# A helical minibinder against a Metanogen output domain-containing protein

The target, a Metanogen output domain-containing protein from Thermodesulfobacteriota: MIDTIELRQTMEDHDKAFVEVSFLLDMFVDTIETFVGKSTPSLAVAAGRKMAKNMPIYLDEANASLALSEMVRVFSEGFDITGSFAGKEATITIDHCPINSVCKERNLALDGPTCQMFHYYIAGIMAELTGSPARPTTVEAGDRCVFKLAFSGLKA

The starting minibinder: MYRVYFSQILSFIIDILEEALEKVKRSGNGDDRPLLLIIKAVLVALKYFRKRISSDEDSPEEYEEMFEEVFSVFRKLLEHRS

Computed backbone of the complex, before any changes:
């Protein structure tokens, strides 16, 4: 499949970006599955915690709703992402996710290991920002991906 | 813009690979030393690529060359595992 994808010098910027991101993600999926076998949640969570420490987000208190808003703000610079918070749960929506698009093109299971790694990465970011572990659960996978983060340690 | 989009995807990939590298390093398995060197080379290439795509200075030809270099390094990693 990769061998049939051509790097086009004349492609429009939007089509070119999609092709290049898809190509890079395709190689990444192969690398992760080859190198570590099945992707593991613990690697993705740890990566997310590190990412949170480098993000331009500063919170005086571990306010989960504000943390979600700030995380979404930062990622919305590139992703079509929204989020809402209710109770001890965040609901995150990503439209036209390139990771899901690569999975569809490769005829892989939607909400497969790579999609789950990205959800655990986001969970790691939120866990660092809130001080509470967060467990991701997929609600919808397709052209629109919806997943929830259940926080187990939030203070009232 | 598409450069921020690329940068965020690259950061996800880089962050995962860095954690995988640390896991391999903690195992202390001497048989994995060539693999460690390859992962480090991939990380250097990806971080360089991320730095370059966040700049407006590169021509389309330079961008294509950098992408081919990254692809080549990923291919070497896959060949090492097979």
């Amino acid at each position: 499949m990769i061998d049939t994808i051509e790097l086009r010098q004349t492609m429009e910027d939007h089509d070119k970006a999609f092709v290049e991101v898809s190509f890079l993600l395709d190689m990444f999926v192969d690398t992760i599955e080859t190198f570590v076998g099945k992707s593991t949640p613990s690697l993705a969570v740890a990566a997310g915690r590190k990412m949170a420490k480098n993000m331009p987000i500063y919170l005086d208190e571990a306010n989960a709703s504000l943390a979600l808003s700030e995380m979404v703000r930062v990622f919305s610079e590139g992703f079509d992402i929204t989020g809402s918070f209710a109770g001890k749960e965040a609901t995150i929506t990503i439209d036209h996710c390139p990771i899901n698009s690569v999975c569809k093109e490769r005829n892989l299971a939607l909400d497969g290991p790579t999609c789950q790694m990205f959800h655990y990465y986001i969970a790691g970011i939120m866990a660092e920002l809130t001080g509470s572990p967060a467990r991701p659960t997929t609600v919808e996978a397709g052209d629109r991906c919806v997943f929830k983060l259940a926080f187990s340690g939030l203070k009232a | 813009m598409y450069r921020v989009y690329f940068s965020q995807i690259l950061s996800f990939i880089i962050d995962i690979l860095e954690e995988a590298l640390e896991k391999v390093k903690r195992s202390g398995n001497g048989d994995d030393r060539p693999l460690l060197l390859i992962i480090k080379a991939v990380l250097v290439a990806l971080k360089y690529f991320r730095k370059r795509i966040s700049s407006d200075e590169d021509s389309p030809e330079e961008y294509e060359e950098m992408f081919e270099e990254v692809f080549s390094v990923f291919r070497k990693l896959l060949e090492h595992r097979s």

The site is mostly helical and largely nonpolar, with charged residues around its border. The binder lays its first and third helices against it, while the second touches it lightly. Every structure and outcome here is a computed prediction, and none is a laboratory measurement. Each mutant is compared with the reference, the best design so far, and replacements always refer to the binder.

## Around target Phe35 and Gly78

Does Ile39→Leu + Leu78→Lys leave predicted binding unchanged?

Result: Yes, essentially unchanged. In helix 2, Leu39 loses the contact that isoleucine makes with target Phe35. In helix 3, Lys78 gives up leucine's packing against target Met27 and Thr31 but forms a salt bridge with target Asp30. These changes may cancel, or each may matter little. The starting design remains the reference.

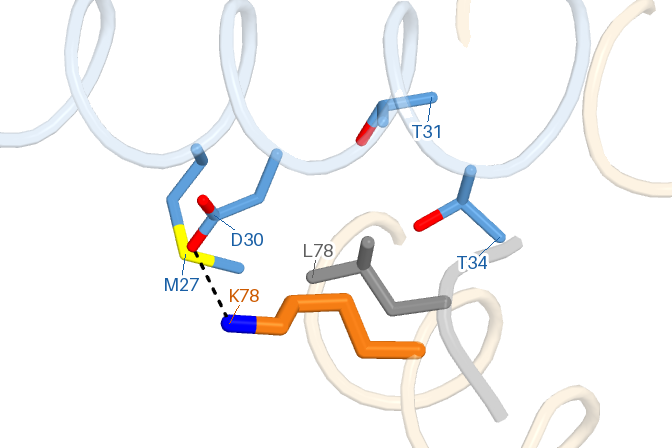
Leu78→Lys near target Met27, Asp30, Thr31 and Thr34, with the old side chain gray, the new one orange and target residues blue. In every panel, a dashed line is a polar contact in that particular model; the text goes by what most predictions agree on, which may be fewer bonds.

How would you characterise the outcome of Ala20→Phe, in helix 1?

Result: Improved predicted binding. Alanine's methyl group only grazes target Phe35, Val36 and Leu43. The phenyl ring rests against all of them and also reaches target Thr31 and Ile32. It probably fills a nonpolar hollow, shielding that surface from water, which seems to outweigh some packing lost by binder Ile9 and Ile16. This mutant becomes the reference.

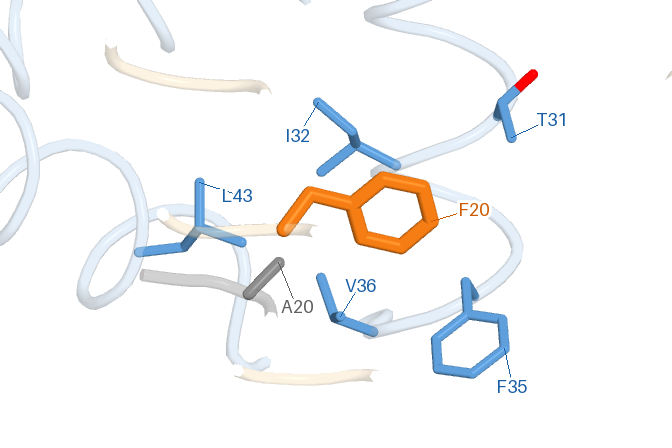
Ala20→Phe among target Thr31, Ile32, Phe35, Val36 and Leu43.

Does Tyr5→Thr, near the start of helix 1, give the target a stronger partner?

Result: Yes, a stronger partner by prediction. Tyrosine lies against target Phe79 and Pro98. Threonine keeps the Pro98 contact, settles against target Gly78 and hydrogen-bonds to its backbone. Glycine leaves its main chain accessible, so a short polar side chain plausibly suits this spot better than a long ring. Thr5 joins Phe20 in the reference.

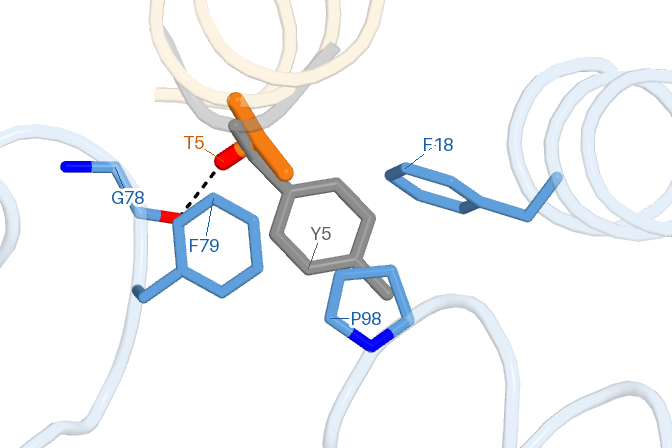
Tyr5→Thr beside target Phe18, Gly78, Phe79 and Pro98.

## The body of helix 1 and the end of helix 3

Does the Ile9→Pro + Leu35→Tyr mutant bind more tightly than the reference?

Result: No, much less tightly in the prediction. Ile9 sits against target Val21 and Pro98; proline loses Val21 and meets target Phe18, Gly78 and Phe79. In helix 2, position 35 moves from target Phe35 to Thr31. The binder shifts on the site, and its Thr5 loses the hydrogen bond to target Gly78.

Proline lacks the backbone NH that a helix needs, so distortion of helix 1 is a likely cause, although neither replacement is tested alone. Both are discarded.

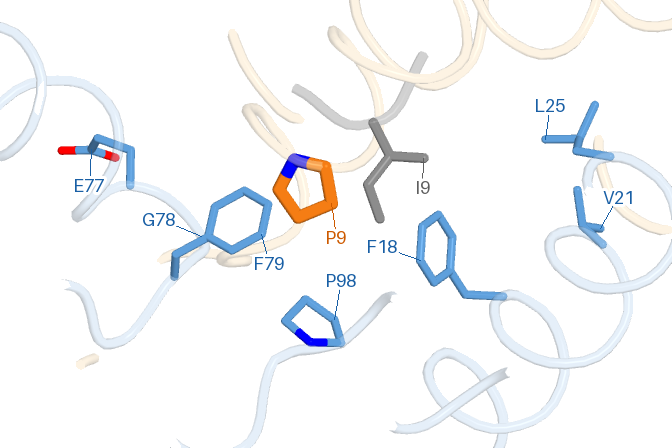
Ile9→Pro with target Phe18, Val21, Leu25, Glu77, Gly78, Phe79 and Pro98.

Is the Asp15→Val + Glu19→Asp version a better binder?

Result: No, it is predicted to be a far poorer one. Both positions lie midway along helix 1. Asp15 hydrogen-bonds to target Tyr121, whereas valine, with no polar side-chain group, leans on target Ala47, Lys50 and Met51. Asp19 keeps glutamate's packing on target Leu43, Ala46 and Ala47 but loses the salt bridge to Lys50. This mutant alone cannot tell us which loss matters, and the reference stands.

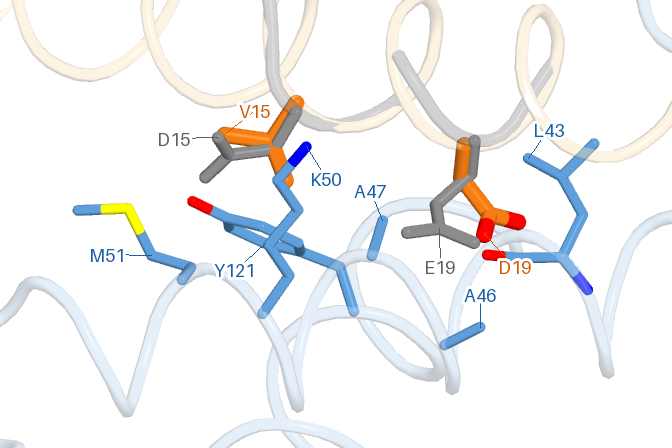
Asp15→Val + Glu19→Asp near target Leu43, Ala46, Ala47, Lys50, Met51 and Tyr121.

Does Leu78→Gln hurt binding?

Result: No, it is predicted to be essentially neutral. In the current reference, Leu78 rests on target Met27, which the more polar glutamine hardly reaches. That contact near the end of helix 3 apparently contributes little. Leucine stays.

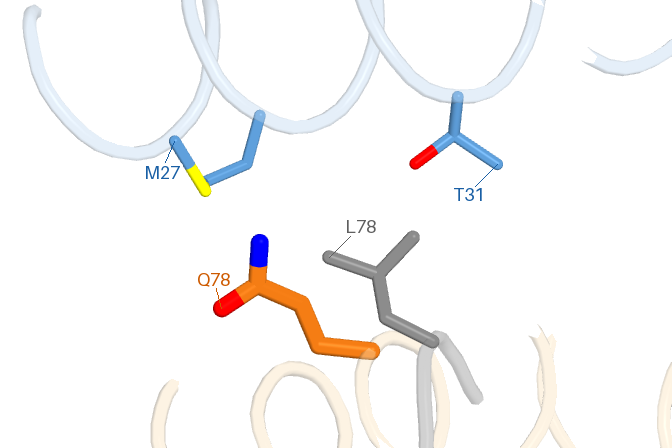
Leu78→Gln near target Met27 and Thr31.

Does Phe74→His, also in helix 3, leave predicted binding where it is?

Result: Yes, about the same. Histidine's smaller, polar ring preserves the packing against target Met27 and Phe28 and adds a hydrogen bond to target Thr31. Burying polar atoms has a cost, which that bond may only just repay. Phenylalanine is retained.

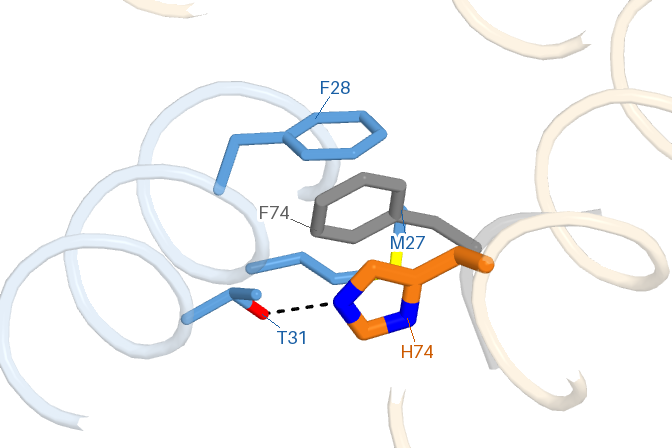
Phe74→His beside target Met27, Phe28 and Thr31.

What outcome would you expect from Glu19→Asp by itself?

Result: Severely impaired binding in the prediction. Aspartate still lies against target Leu43, Ala46 and Ala47, and even hydrogen-bonds to the Ala47 backbone, but the salt bridge with target Lys50 is gone again. The charge is the same and the side chain is one carbon shorter, so reach appears to be decisive. This replacement could account for the earlier drop without any contribution from Val15. Glu19 stays.

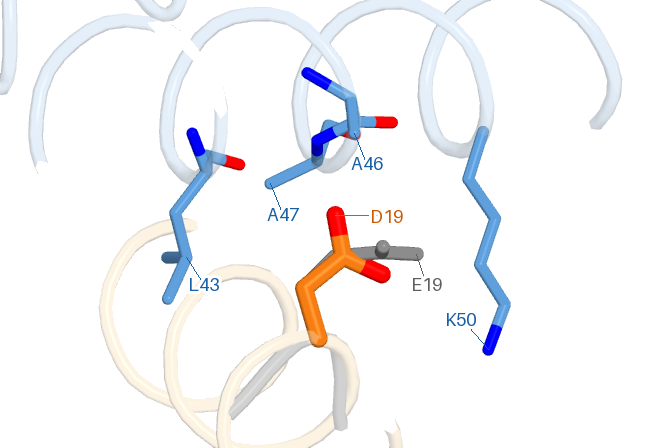
Glu19→Asp beside target Leu43, Ala46, Ala47 and Lys50.

## Around target Phe18, Met27 and Tyr121

Does Phe6→Trp + Leu78→Val give the target a stronger partner?

Result: No, the prediction is an equivalent one. Early in helix 1, Phe6 contacts target His14, Ala17 and Phe18. Tryptophan keeps Phe18 and exchanges the others for target Val21. Val78 holds on to target Met27 and adds Thr31. Nonpolar contacts are mostly rearranged, with no evident net benefit, and neither replacement is kept.

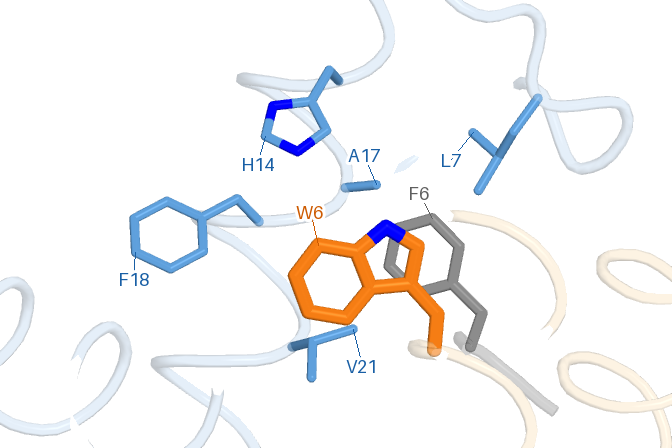
Phe6→Trp with target Leu7, His14, Ala17, Phe18 and Val21.

Does the Phe6→Tyr mutant bind more tightly?

Result: No, it is predicted to bind about as tightly. Tyrosine keeps phenylalanine's contacts, adds target Val21 and hydrogen-bonds to target His14. A hydrogen bond at the rim may earn little because water can supply a similar one. The reference keeps Phe6.

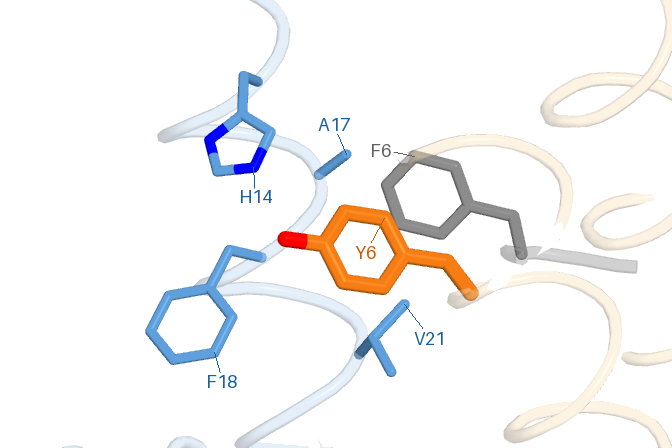
Phe6→Tyr beside target His14, Ala17, Phe18 and Val21.

Is the Leu78→Ser version a better binder?

Result: No, the two are predicted to be on par. Small, polar serine gives up nearly all of leucine's contact with target Met27. As with glutamine, the loss goes unpunished, which suggests a tolerant position. The reference is unchanged.

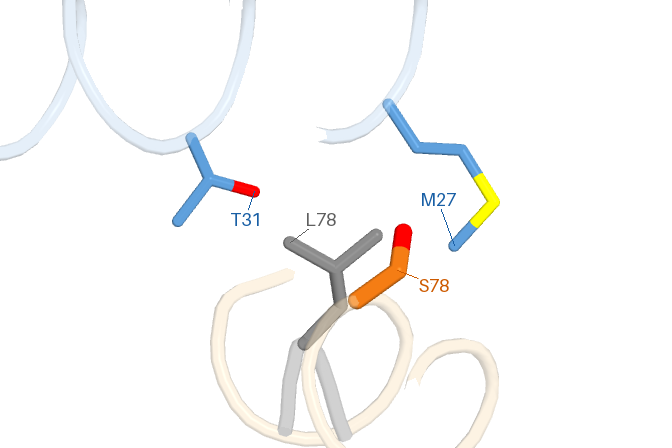
Leu78→Ser near target Met27 and Thr31.

Does Asp15→Tyr + Phe71→Met hurt binding?

Result: No, the computed effect is close to neutral. Tyr15 gives up aspartate's hydrogen bond to target Tyr121, lies along target Ala47, Lys50 and Met51, and hydrogen-bonds to target Asn54. In helix 3, position 71 trades target Leu24 for Glu20. Binder Glu18 also gains a salt bridge with target Lys50. The bond to Tyr121 thus seems dispensable, at least when other contacts arrive. Neither replacement is carried forward.

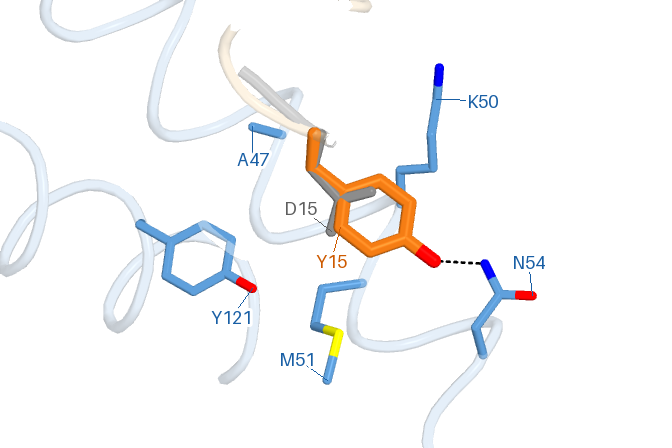
Asp15→Tyr among target Ala47, Lys50, Met51, Asn54 and Tyr121.

## The centre of the site and its borders

Does Phe12→Gln, in helix 1, leave predicted binding unchanged?

Result: No, it falls sharply. Phe12 sits in a pocket formed by target Leu25, Met117, Phe118 and Tyr121. With glutamine, the binder cannot be placed reliably, so no new contacts can be described. A flexible amide is presumably a poor substitute for a ring in such nonpolar surroundings. Phe12 stays.

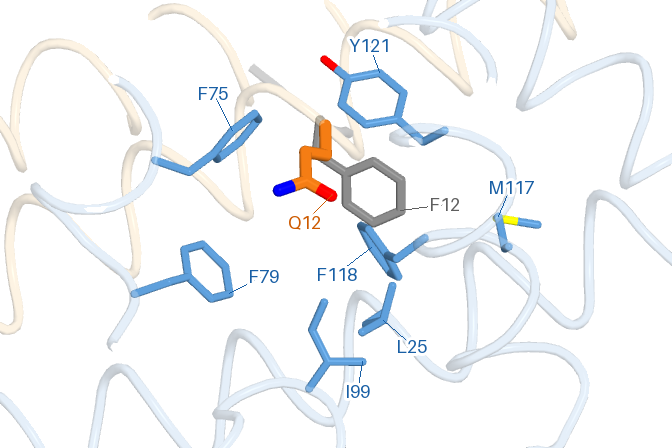
Phe12→Gln with target Leu25, Phe75, Phe79, Ile99, Met117, Phe118 and Tyr121.

How would you describe the outcome of Arg75→Phe, in helix 3?

Result: Essentially unchanged predicted binding. Arginine only brushes target Met27, while phenylalanine packs against it. Meanwhile binder Phe67 loses target Ala17 and Val21, perhaps offsetting any gain. Added aromatic bulk evidently does not pay everywhere, and arginine remains.

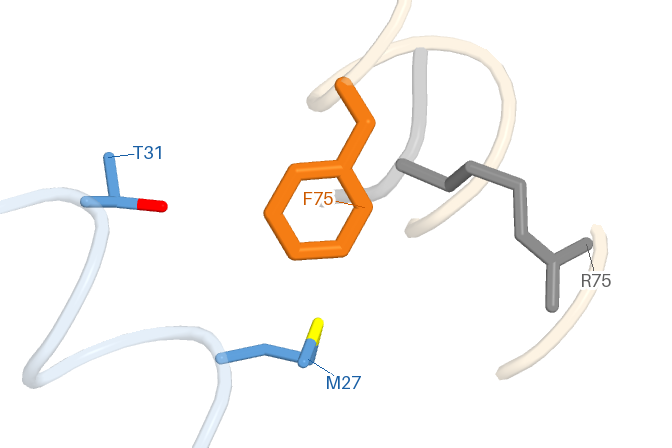
Arg75→Phe near target Met27 and Thr31.

Does Tyr2→Val + Leu78→Lys give the target a stronger partner?

Result: No, an equivalent one by prediction. In the loop before helix 1, valine touches target His14 just as tyrosine does. Lys78 rests on target Met27 as leucine does, this time without a salt bridge to target Asp30. Both positions seem undemanding, and the reference stands.

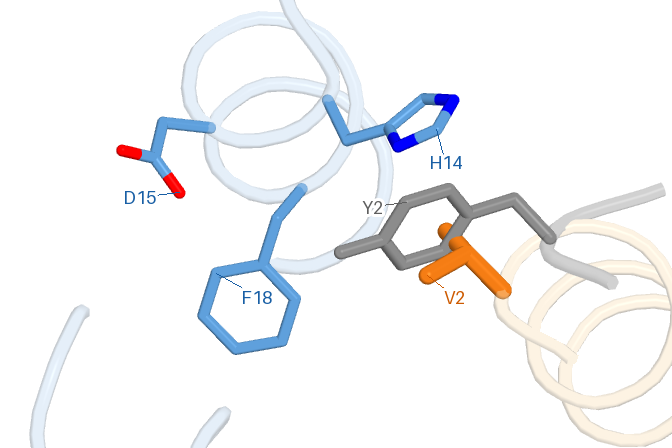
Tyr2→Val near target His14, Asp15 and Phe18.

Does the Phe12→Tyr + Asp15→Glu mutant bind more tightly?

Result: No, it is predicted to bind less tightly. Tyr12 keeps phenylalanine's pocket contacts and adds a hydrogen bond to the backbone of target Phe118. Glu15 leaves target Tyr121 for Ala47 and Met51. The hydroxyl may be costly to bury, or the charged glutamate may sit poorly on nonpolar neighbours. This pair cannot separate the two explanations, and both replacements are dropped.

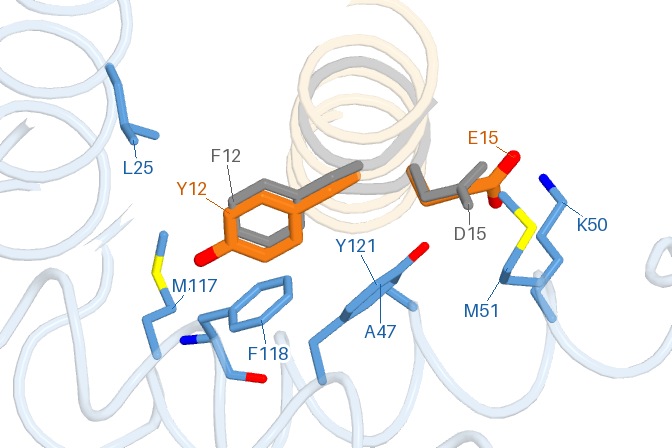
Phe12→Tyr + Asp15→Glu with target Leu25, Ala47, Lys50, Met51, Met117, Phe118 and Tyr121.

Is the Tyr2→Thr + Glu68→His version a better binder?

Result: Yes, it is predicted to be much better. Thr2 lets go of target His14, and binder Met1 now rests on target Phe18. In helix 3, Glu68 lies near target Glu20, negative charge against negative charge; the largely neutral histidine packs against target Lys16 instead.

Relief of repulsion is a plausible contributor. However, that close approach also disappears in the Leu78→Gln and Phe6→Tyr mutants without benefit, and binder Glu64 now comes near the like-charged target Asp15. The contacts do not fully explain the size of the gain, so the credit belongs to the pair. This mutant becomes the reference.

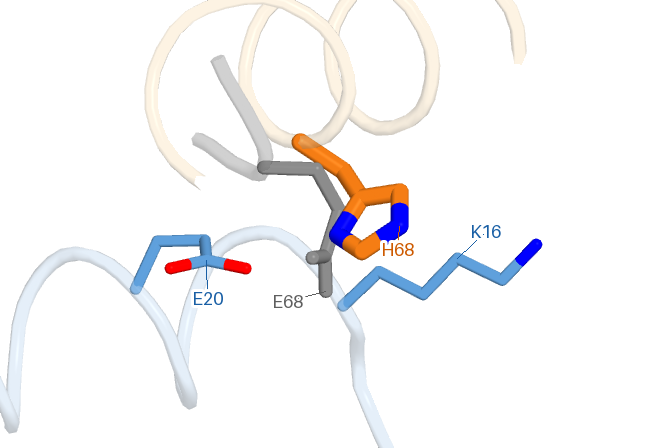
Glu68→His near target Lys16 and Glu20, with the previous binder laid onto the new pose.

## The whole interface

The best design carries Tyr2→Thr + Tyr5→Thr + Ala20→Phe + Glu68→His. It is predicted to bind far better than the starting design, with a confidently modelled interface.

Its sequence: MTRVTFSQILSFIIDILEEFLEKVKRSGNGDDRPLLLIIKAVLVALKYFRKRISSDEDSPEEYEEMFHEVFSVFRKLLEHRS

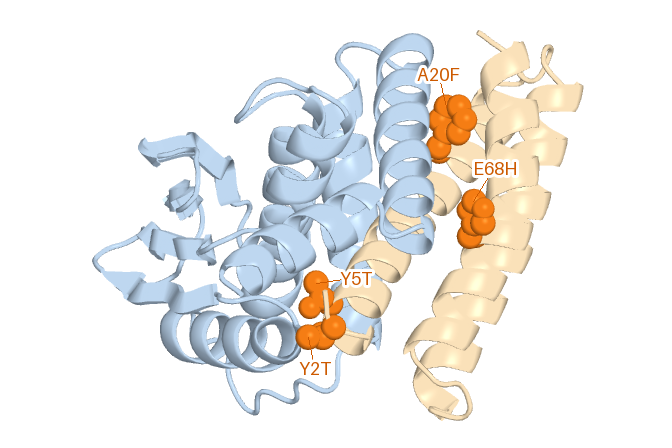
The final complex, with the target pale blue, the binder pale orange and side chains that differ from the start as orange spheres.

What does this target want from a binder? The predictions favor an interface carried by helix 1. Phenylalanine at binder position 12 fills the pocket around target Met117, Phe118 and Tyr121, and another at position 20 covers the patch from target Thr31 to Val36, together with Leu43. Position 19 calls for glutamate, long enough to reach target Lys50, and position 5 for a short side chain such as threonine that can hydrogen-bond to the backbone of target Gly78.

At the borders, the predictions favor Thr2 and His68 together, in a pose where binder Glu65 and Arg75 form salt bridges with target Lys16 and Glu20, respectively. Binder positions 6 and 74 accept the other rings tried, and position 78 accepts varied chemistry.

The predictions argue against shortening Glu19 or replacing the ring at position 12 with an amide. Proline within helix 1 and the Tyr12 + Glu15 combination are also best avoided, though that evidence comes from paired replacements. An extra hydrogen bond is no guarantee of better predicted binding, so the fit of the whole side chain to its surroundings is the safer guide.